# Mutating a minibinder against a Burkholderiaceae DUF6966 domain-containing protein

Target sequence: MASVKEICSVLIRMSGLLLFCDLEDWACVLIQFANRVEEGCPVVRAEILRLFGGMGSLNDLVLHKDGHVLNDENEVFDALRERLYELIRDQLTLDSENR

Starting minibinder: NRLKEVEEQLEEAENNLDIVERKYRRLKKYVEALEAGEPVEPPSPGPGAGDPEKLRKRLEEYKNLIENLKELIKELEKERDELIKEIEEAEKKQ

All structures and binding outcomes described here were computed rather than measured.

## P42->R, P47->L and L65->P

With P42->R, P47->L and L65->P applied to the starting design, our first template, binding was predicted to weaken. In the binder's loop, position 42 remained peripheral, while L47 left the target's D25, W26 and V29 for M55 and G56. On the second helix, P65 kept the target's H64 and G67 but lost H68 and V69. Proline also tends to disrupt helices, which may have added to the cost.

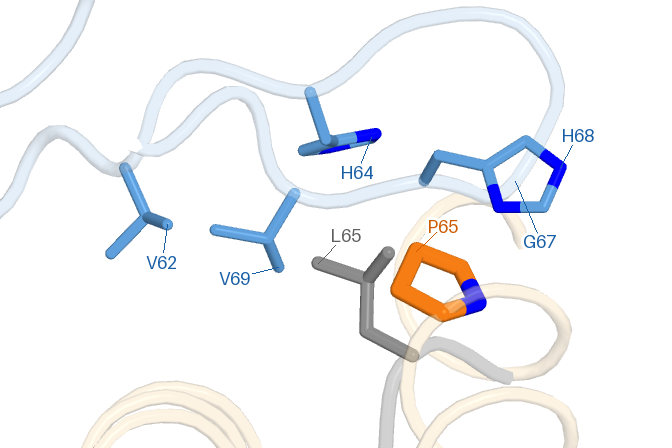
L65->P, with the old side chain gray, the new one orange, and target residues including H64, G67, H68 and V69 blue. Here and below, any dashes link polar atoms that lie close in one sampled model; the discussion ignores those that don't recur across predictions.

## L65->R and N68->L

Against the template, the mutant with L65->R and N68->L ranked far lower for predicted binding. On the second helix, L65 had rested against the target's H64 and G67 through V69, while N68 hydrogen-bonded to the G67 backbone. The mutant could not be placed reliably, but adding charge to a packing site and removing a hydrogen-bonding amide could both have hurt.

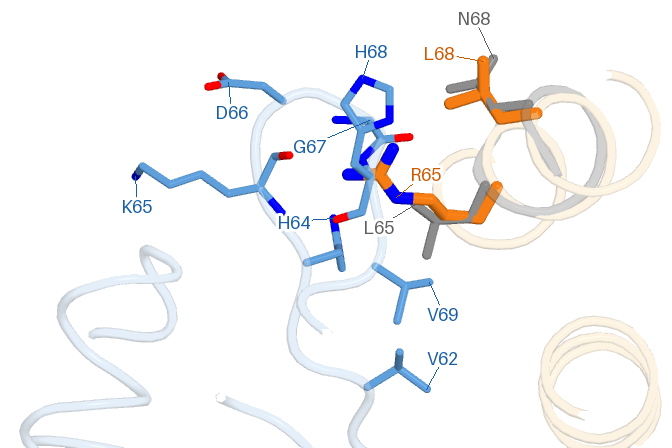
L65->R and N68->L, overlaid on the template's pose beside target V62 and H64 through V69.

## Y30->D and K54->H

Predicted affinity stayed about the same with Y30->D and K54->H, and the template was kept. On the first helix, D30 still touched the target's M55, while H54 on the second lost the salt bridge to target D25. Binder L34 and V40 replaced R26 and L27 against M55, perhaps offsetting the losses.

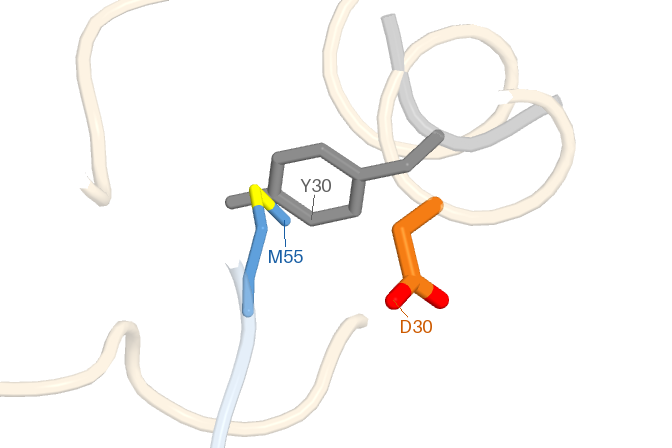
Y30->D beside target M55.

## L65->Y, N68->S and L69->Y

There was reason to expect much weaker binding from L65->Y, N68->S and L69->Y. These second-helix positions had faced the target's H64 to V69 stretch, although binder L69 only grazed it. No dependable binding arrangement emerged. Two bulky rings may have crowded the site, and serine may have been too short to reach the target's G67 backbone.

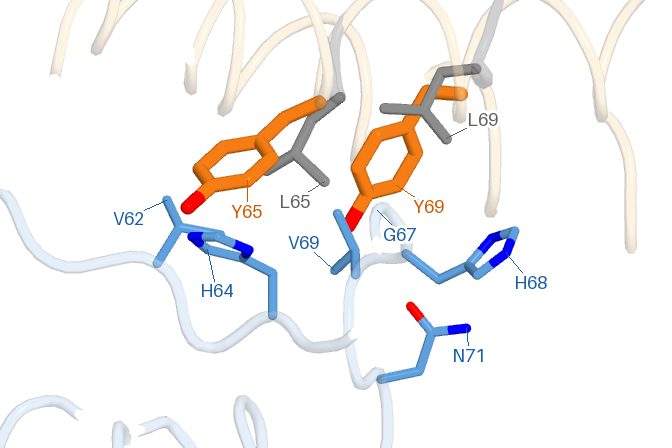
L65->Y and L69->Y, overlaid on the template's pose near target H64, G67, H68, V69 and N71.

## R26->K and P45->S

Once R26->K and P45->S were applied, the modelled interaction weakened. On the first helix, R26 had lain against target M55 and formed a salt bridge with D60, while the loop's P45 met target R50. Neither replacement held a steady contact, and the binder shifted. Lysine preserves arginine's charge but lacks its broad, flat tip, which may matter for touching both partners.

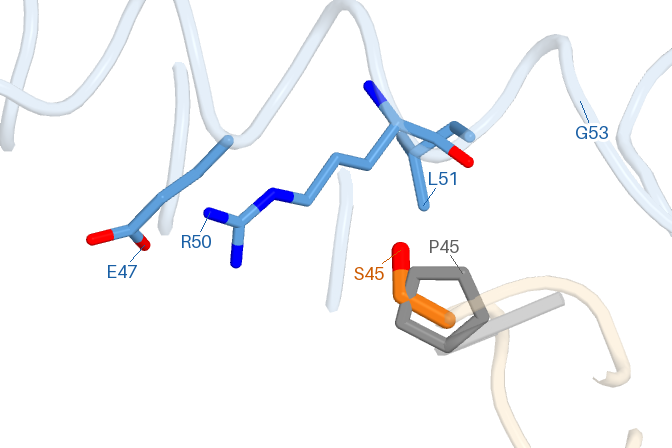
P45->S near target E47, R50, L51 and G53.

## Y30->F and R58->Q

The mutant carrying Y30->F and R58->Q ranked above the template for predicted binding and replaced it. F30 kept an aromatic ring against the target's M55. On the second helix, R58 had only brushed target W26, G56 and L61, whereas Q58 hydrogen-bonded to the D60 backbone. Binder L27 also gained contact with D60. These additions plausibly helped, though neither mutation was tested alone.

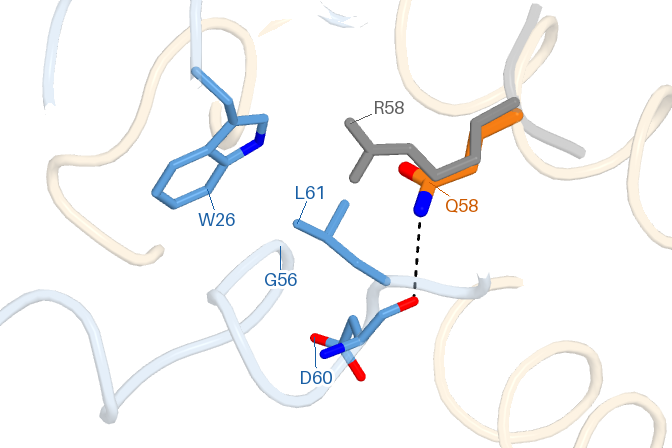
R58->Q among target W26, G56, D60 and L61.

## P47->H and Y62->F

Predicted affinity fell sharply with P47->H and Y62->F. In the loop, H47 kept target W26 and found a hydrogen bond to the G56 backbone, but gave up D25 and V29. On the second helix, F62 still leaned on target V62, without the hydroxyl that had bonded to the D60 and V62 backbone. This pair alone could not show which loss mattered more.

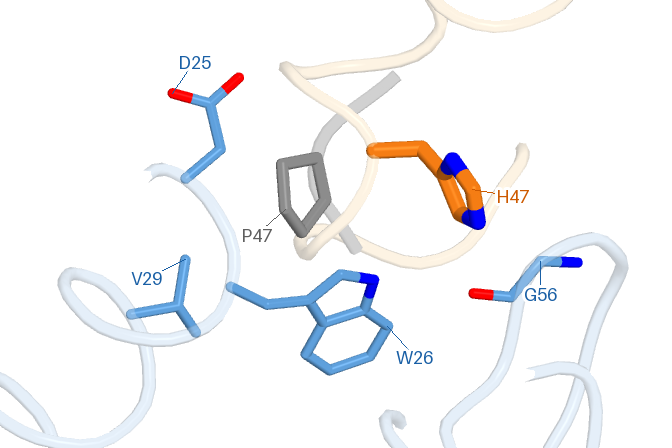
P47->H beside target D25, W26, V29 and G56.

## E12->M and Q58->E

E12->M and Q58->E were expected to make binding weaker. The binder adopted a different pose, with first-helix position 12 trading its hydrogen bond to target N71 for packing against S9, I12 and R13. E58 lost the bond to the target's D60 backbone, possibly because charged glutamate cannot donate a hydrogen bond as glutamine can.

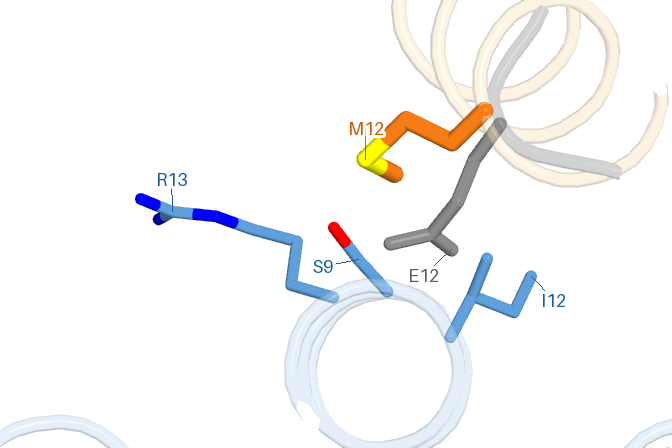
E12->M near target S9, I12 and R13, with the old binder overlaid on the new pose.

## R26->N and Y62->H

When R26->N and Y62->H were introduced, computed binding weakened greatly, and the binder's placement became uncertain. Short, neutral asparagine could not reproduce R26's salt bridge to target D60. Histidine, smaller and more polar than tyrosine, may also have been a poorer partner for the target's hydrophobic V62.

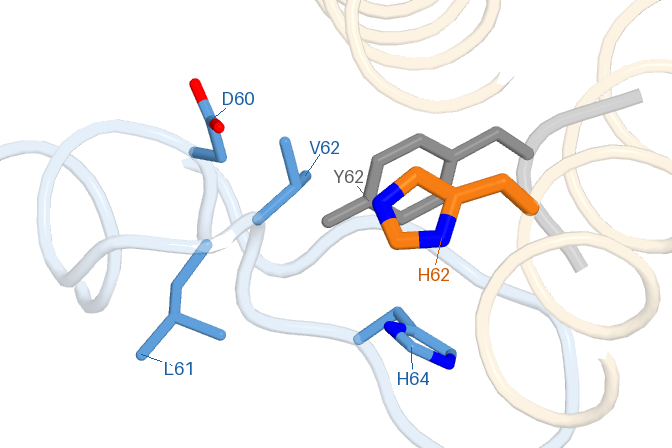
Y62->H beside target D60, L61, V62 and H64.

## E12->R, P47->L and Y62->M

Compared with the template, the combination of E12->R, P47->L and Y62->M ranked far lower for predicted binding. R12 still touched target N71 but lost its hydrogen bond, and flexible M62 made no lasting contact where the ring had been. L47 again abandoned the target's D25, W26 and V29, suggesting that proline's compact ring suited that patch better.

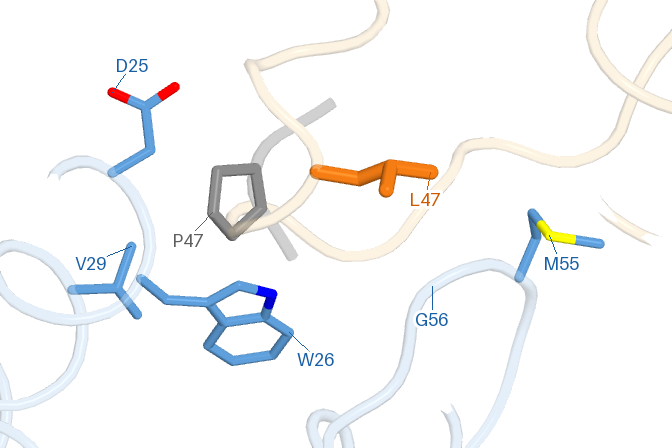
P47->L with target D25, W26, V29, M55 and G56.

## S44->P and E88->D

Predicted affinity went down with S44->P and E88->D. The loop's S44 had nestled against target G54 and S57 and shared a backbone hydrogen bond with M55. Proline, which has no backbone NH and restricts the chain's shape, only skimmed this region. Position 88 on the second helix had no stable target contact before or after, making the loop mutation the likelier cause.

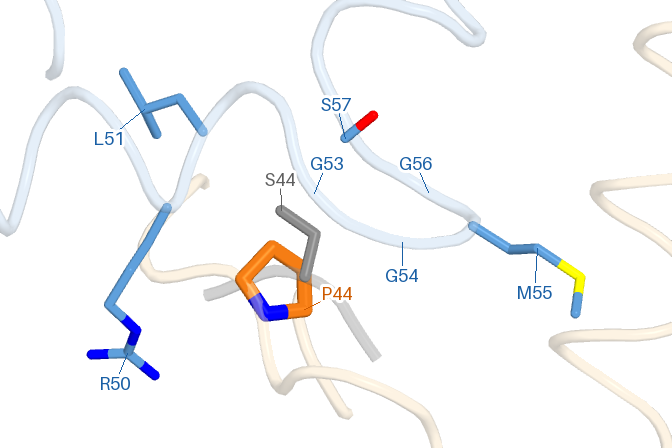
S44->P beside target R50, L51 and G53 through S57.

## E12->Q and P45->G

There was reason to expect stronger binding from E12->Q and P45->G, and both entered the template. Q12 preserved the packing and hydrogen bond with target N71. G45 replaced proline's packing against target R50 with a backbone-to-backbone hydrogen bond, and binder S44 added bonds to the backbone of target M55 and G56. Glycine's flexibility may have let the loop settle, although removing the charge at position 12 could also have contributed.

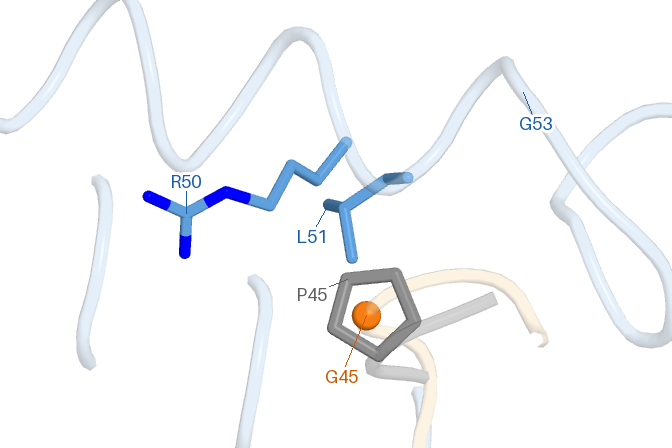
P45->G near target R50, L51 and G53.

## K23->V and A49->L

With K23->V and A49->L in place, binding was predicted to weaken substantially. K23 had reached from the first helix to hydrogen-bond with the backbone of target N59 and L61 while lying across D60 and V62. Valine, short and lacking an amine, retained only the D60 packing. The loop's L49 touched target M55 as well as G56, but binder L27 and Q58 lost their interactions with D60.

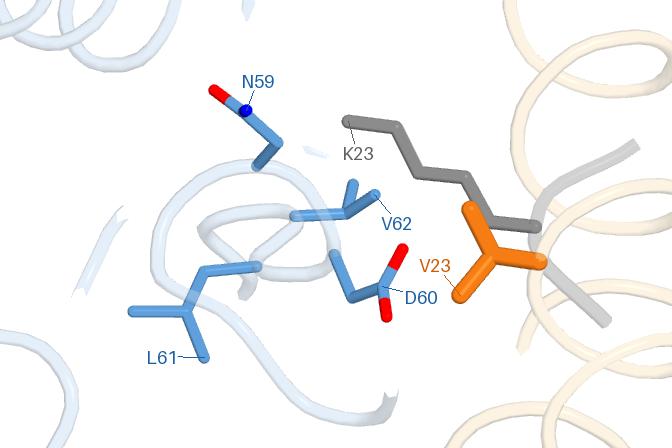
K23->V beside target N59, D60, L61 and V62.

## Q12->H, R26->Q and E61->Y

The mutant with Q12->H, R26->Q and E61->Y ranked far below the template for modelled binding and gave no trustworthy pose. It altered three polar links at once: Q12 to target N71, R26 to target D60, and second-helix E61 to target H64. Neutral glutamine could not keep the salt bridge, but each mutation's share remained unclear.

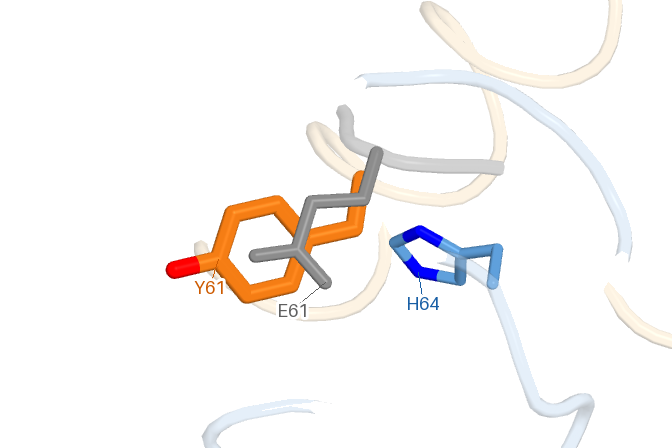
E61->Y beside target H64.

## I19->L and G46->P

Predicted affinity dropped steeply with I19->L and G46->P. First-helix position 19 lost only a glancing contact with target V62. In the loop, P46 gained packing against target D25, W26 and V29, but S44 lost bonds to the target's M55 and G56 backbone while gaining one to R50. A rigid proline may have pulled the loop out of register.

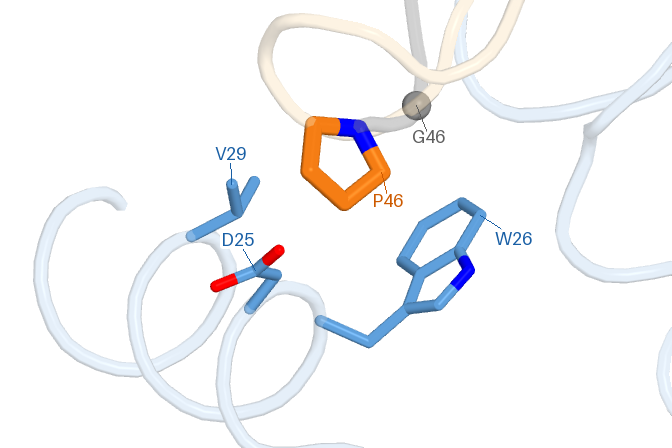
G46->P near target D25, W26 and V29, with the old binder overlaid on the new pose.

## P43->A and E61->L

P43->A and E61->L were expected to make binding much weaker. L61 still touched target H64 but could not hydrogen-bond to it. A43 stayed at the interface's edge, while binder E41 and P42 gained contacts with target M55 and binder A49 lost target G56. These mixed changes did not readily explain so large a drop.

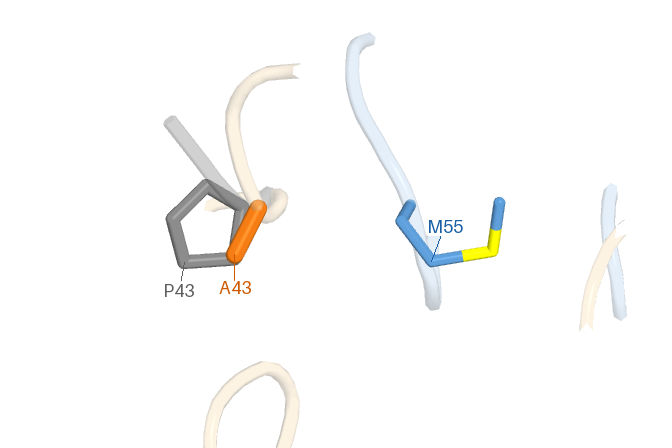
P43->A beside target M55.

## L27->S, F30->Y and Y62->F

When L27->S, F30->Y and Y62->F were applied, predicted binding strengthened, and this mutant became the template. On the first helix, S27 gave up most of leucine's contact with target M55 and D60. The restored Y30 stayed against M55, joined by the binder's second-helix L55. F62 kept its packing against target V62 but lost its hydrogen bonds, and Q58 lost its bond to target D60.

The contacts offered no clear explanation for the gain. Still, the hydroxyl at position 62 was dispensable here, which cast suspicion on P47->H in the earlier pairing.

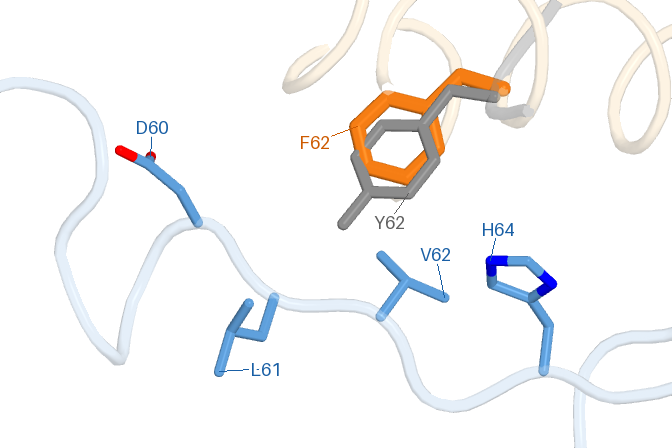
Y62->F beside target D60, L61, V62 and H64.

## S44->L and L55->V

Against the template, the mutant with S44->L and L55->V ranked far lower for predicted binding. L44 touched target R50 in place of serine's contacts along G54 through S57, and neighboring G45 lost its backbone bond to R50. The shorter V55 no longer held target M55. Leucine may have been too bulky for the close approach of the two loops.

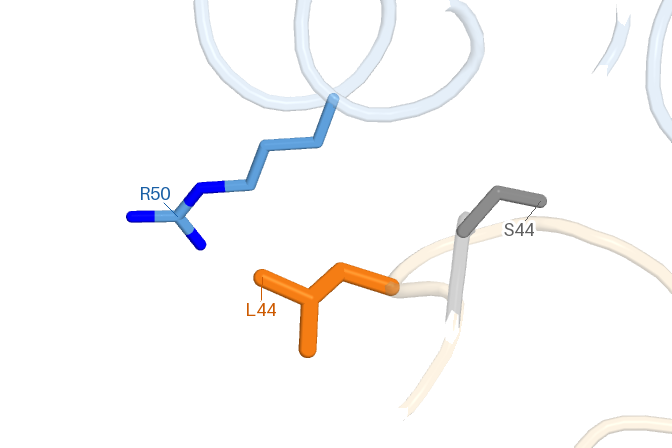
S44->L near target R50, with the old binder overlaid on the new pose.

## The final design: E12->Q, L27->S, P45->G, R58->Q and Y62->F

The best design carried these five mutations, with position 30 back at tyrosine. It ranked far above the start for predicted binding, and its interface was modelled with confidence.

Final sequence: NRLKEVEEQLEQAENNLDIVERKYRRSKKYVEALEAGEPVEPPSGGPGAGDPEKLRKQLEEFKNLIENLKELIKELEKERDELIKEIEEAEKKQ

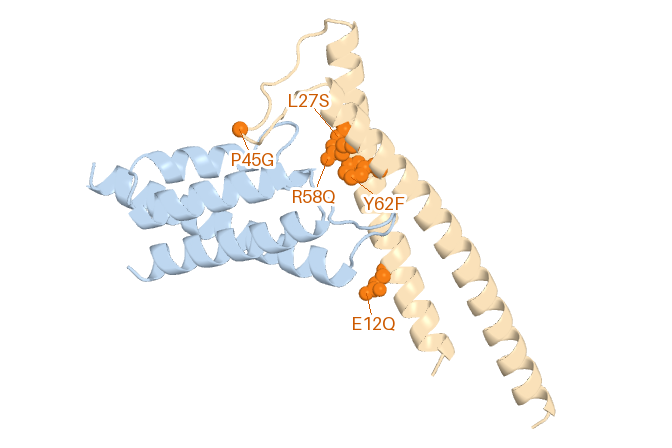
The final complex, with the target pale blue, the binder pale orange, and side chains that differ from the start as orange spheres.

## What this target wants from a binder

Because mutations came in groups, preferences at single positions are inferences. Overall, the predictions favored hydrogen bonds to the target's exposed loop backbone, supported by packing around its M55 and V62.

On the binder's first helix, that meant long, positive side chains: K23 for the backbone of target N59 and L61, and R26 for D60. The amides of Q12 and N16 suited target N71, and hydrophobic V20 met target V62. Positions 27 and 30 appeared more forgiving.

In the binder's loop, the predictions favored a small, polar S44 and a flexible G45 along the target's R50 to S57 stretch, with P47 against target D25, W26 and V29. On the second helix, they favored L55 against target M55, a six-membered aromatic ring at 62 against target V62, and leucine at 65, flanked by E61 and N68 as hydrogen-bond partners for target H64 and G67.

The predictions disfavored designs with proline at binder positions 44, 46 or 65, bulkier residues at 44 or 65, or replacements for K23, R26, P47, E61 or N68. New packing nearby was no assurance that such a loss would be repaid.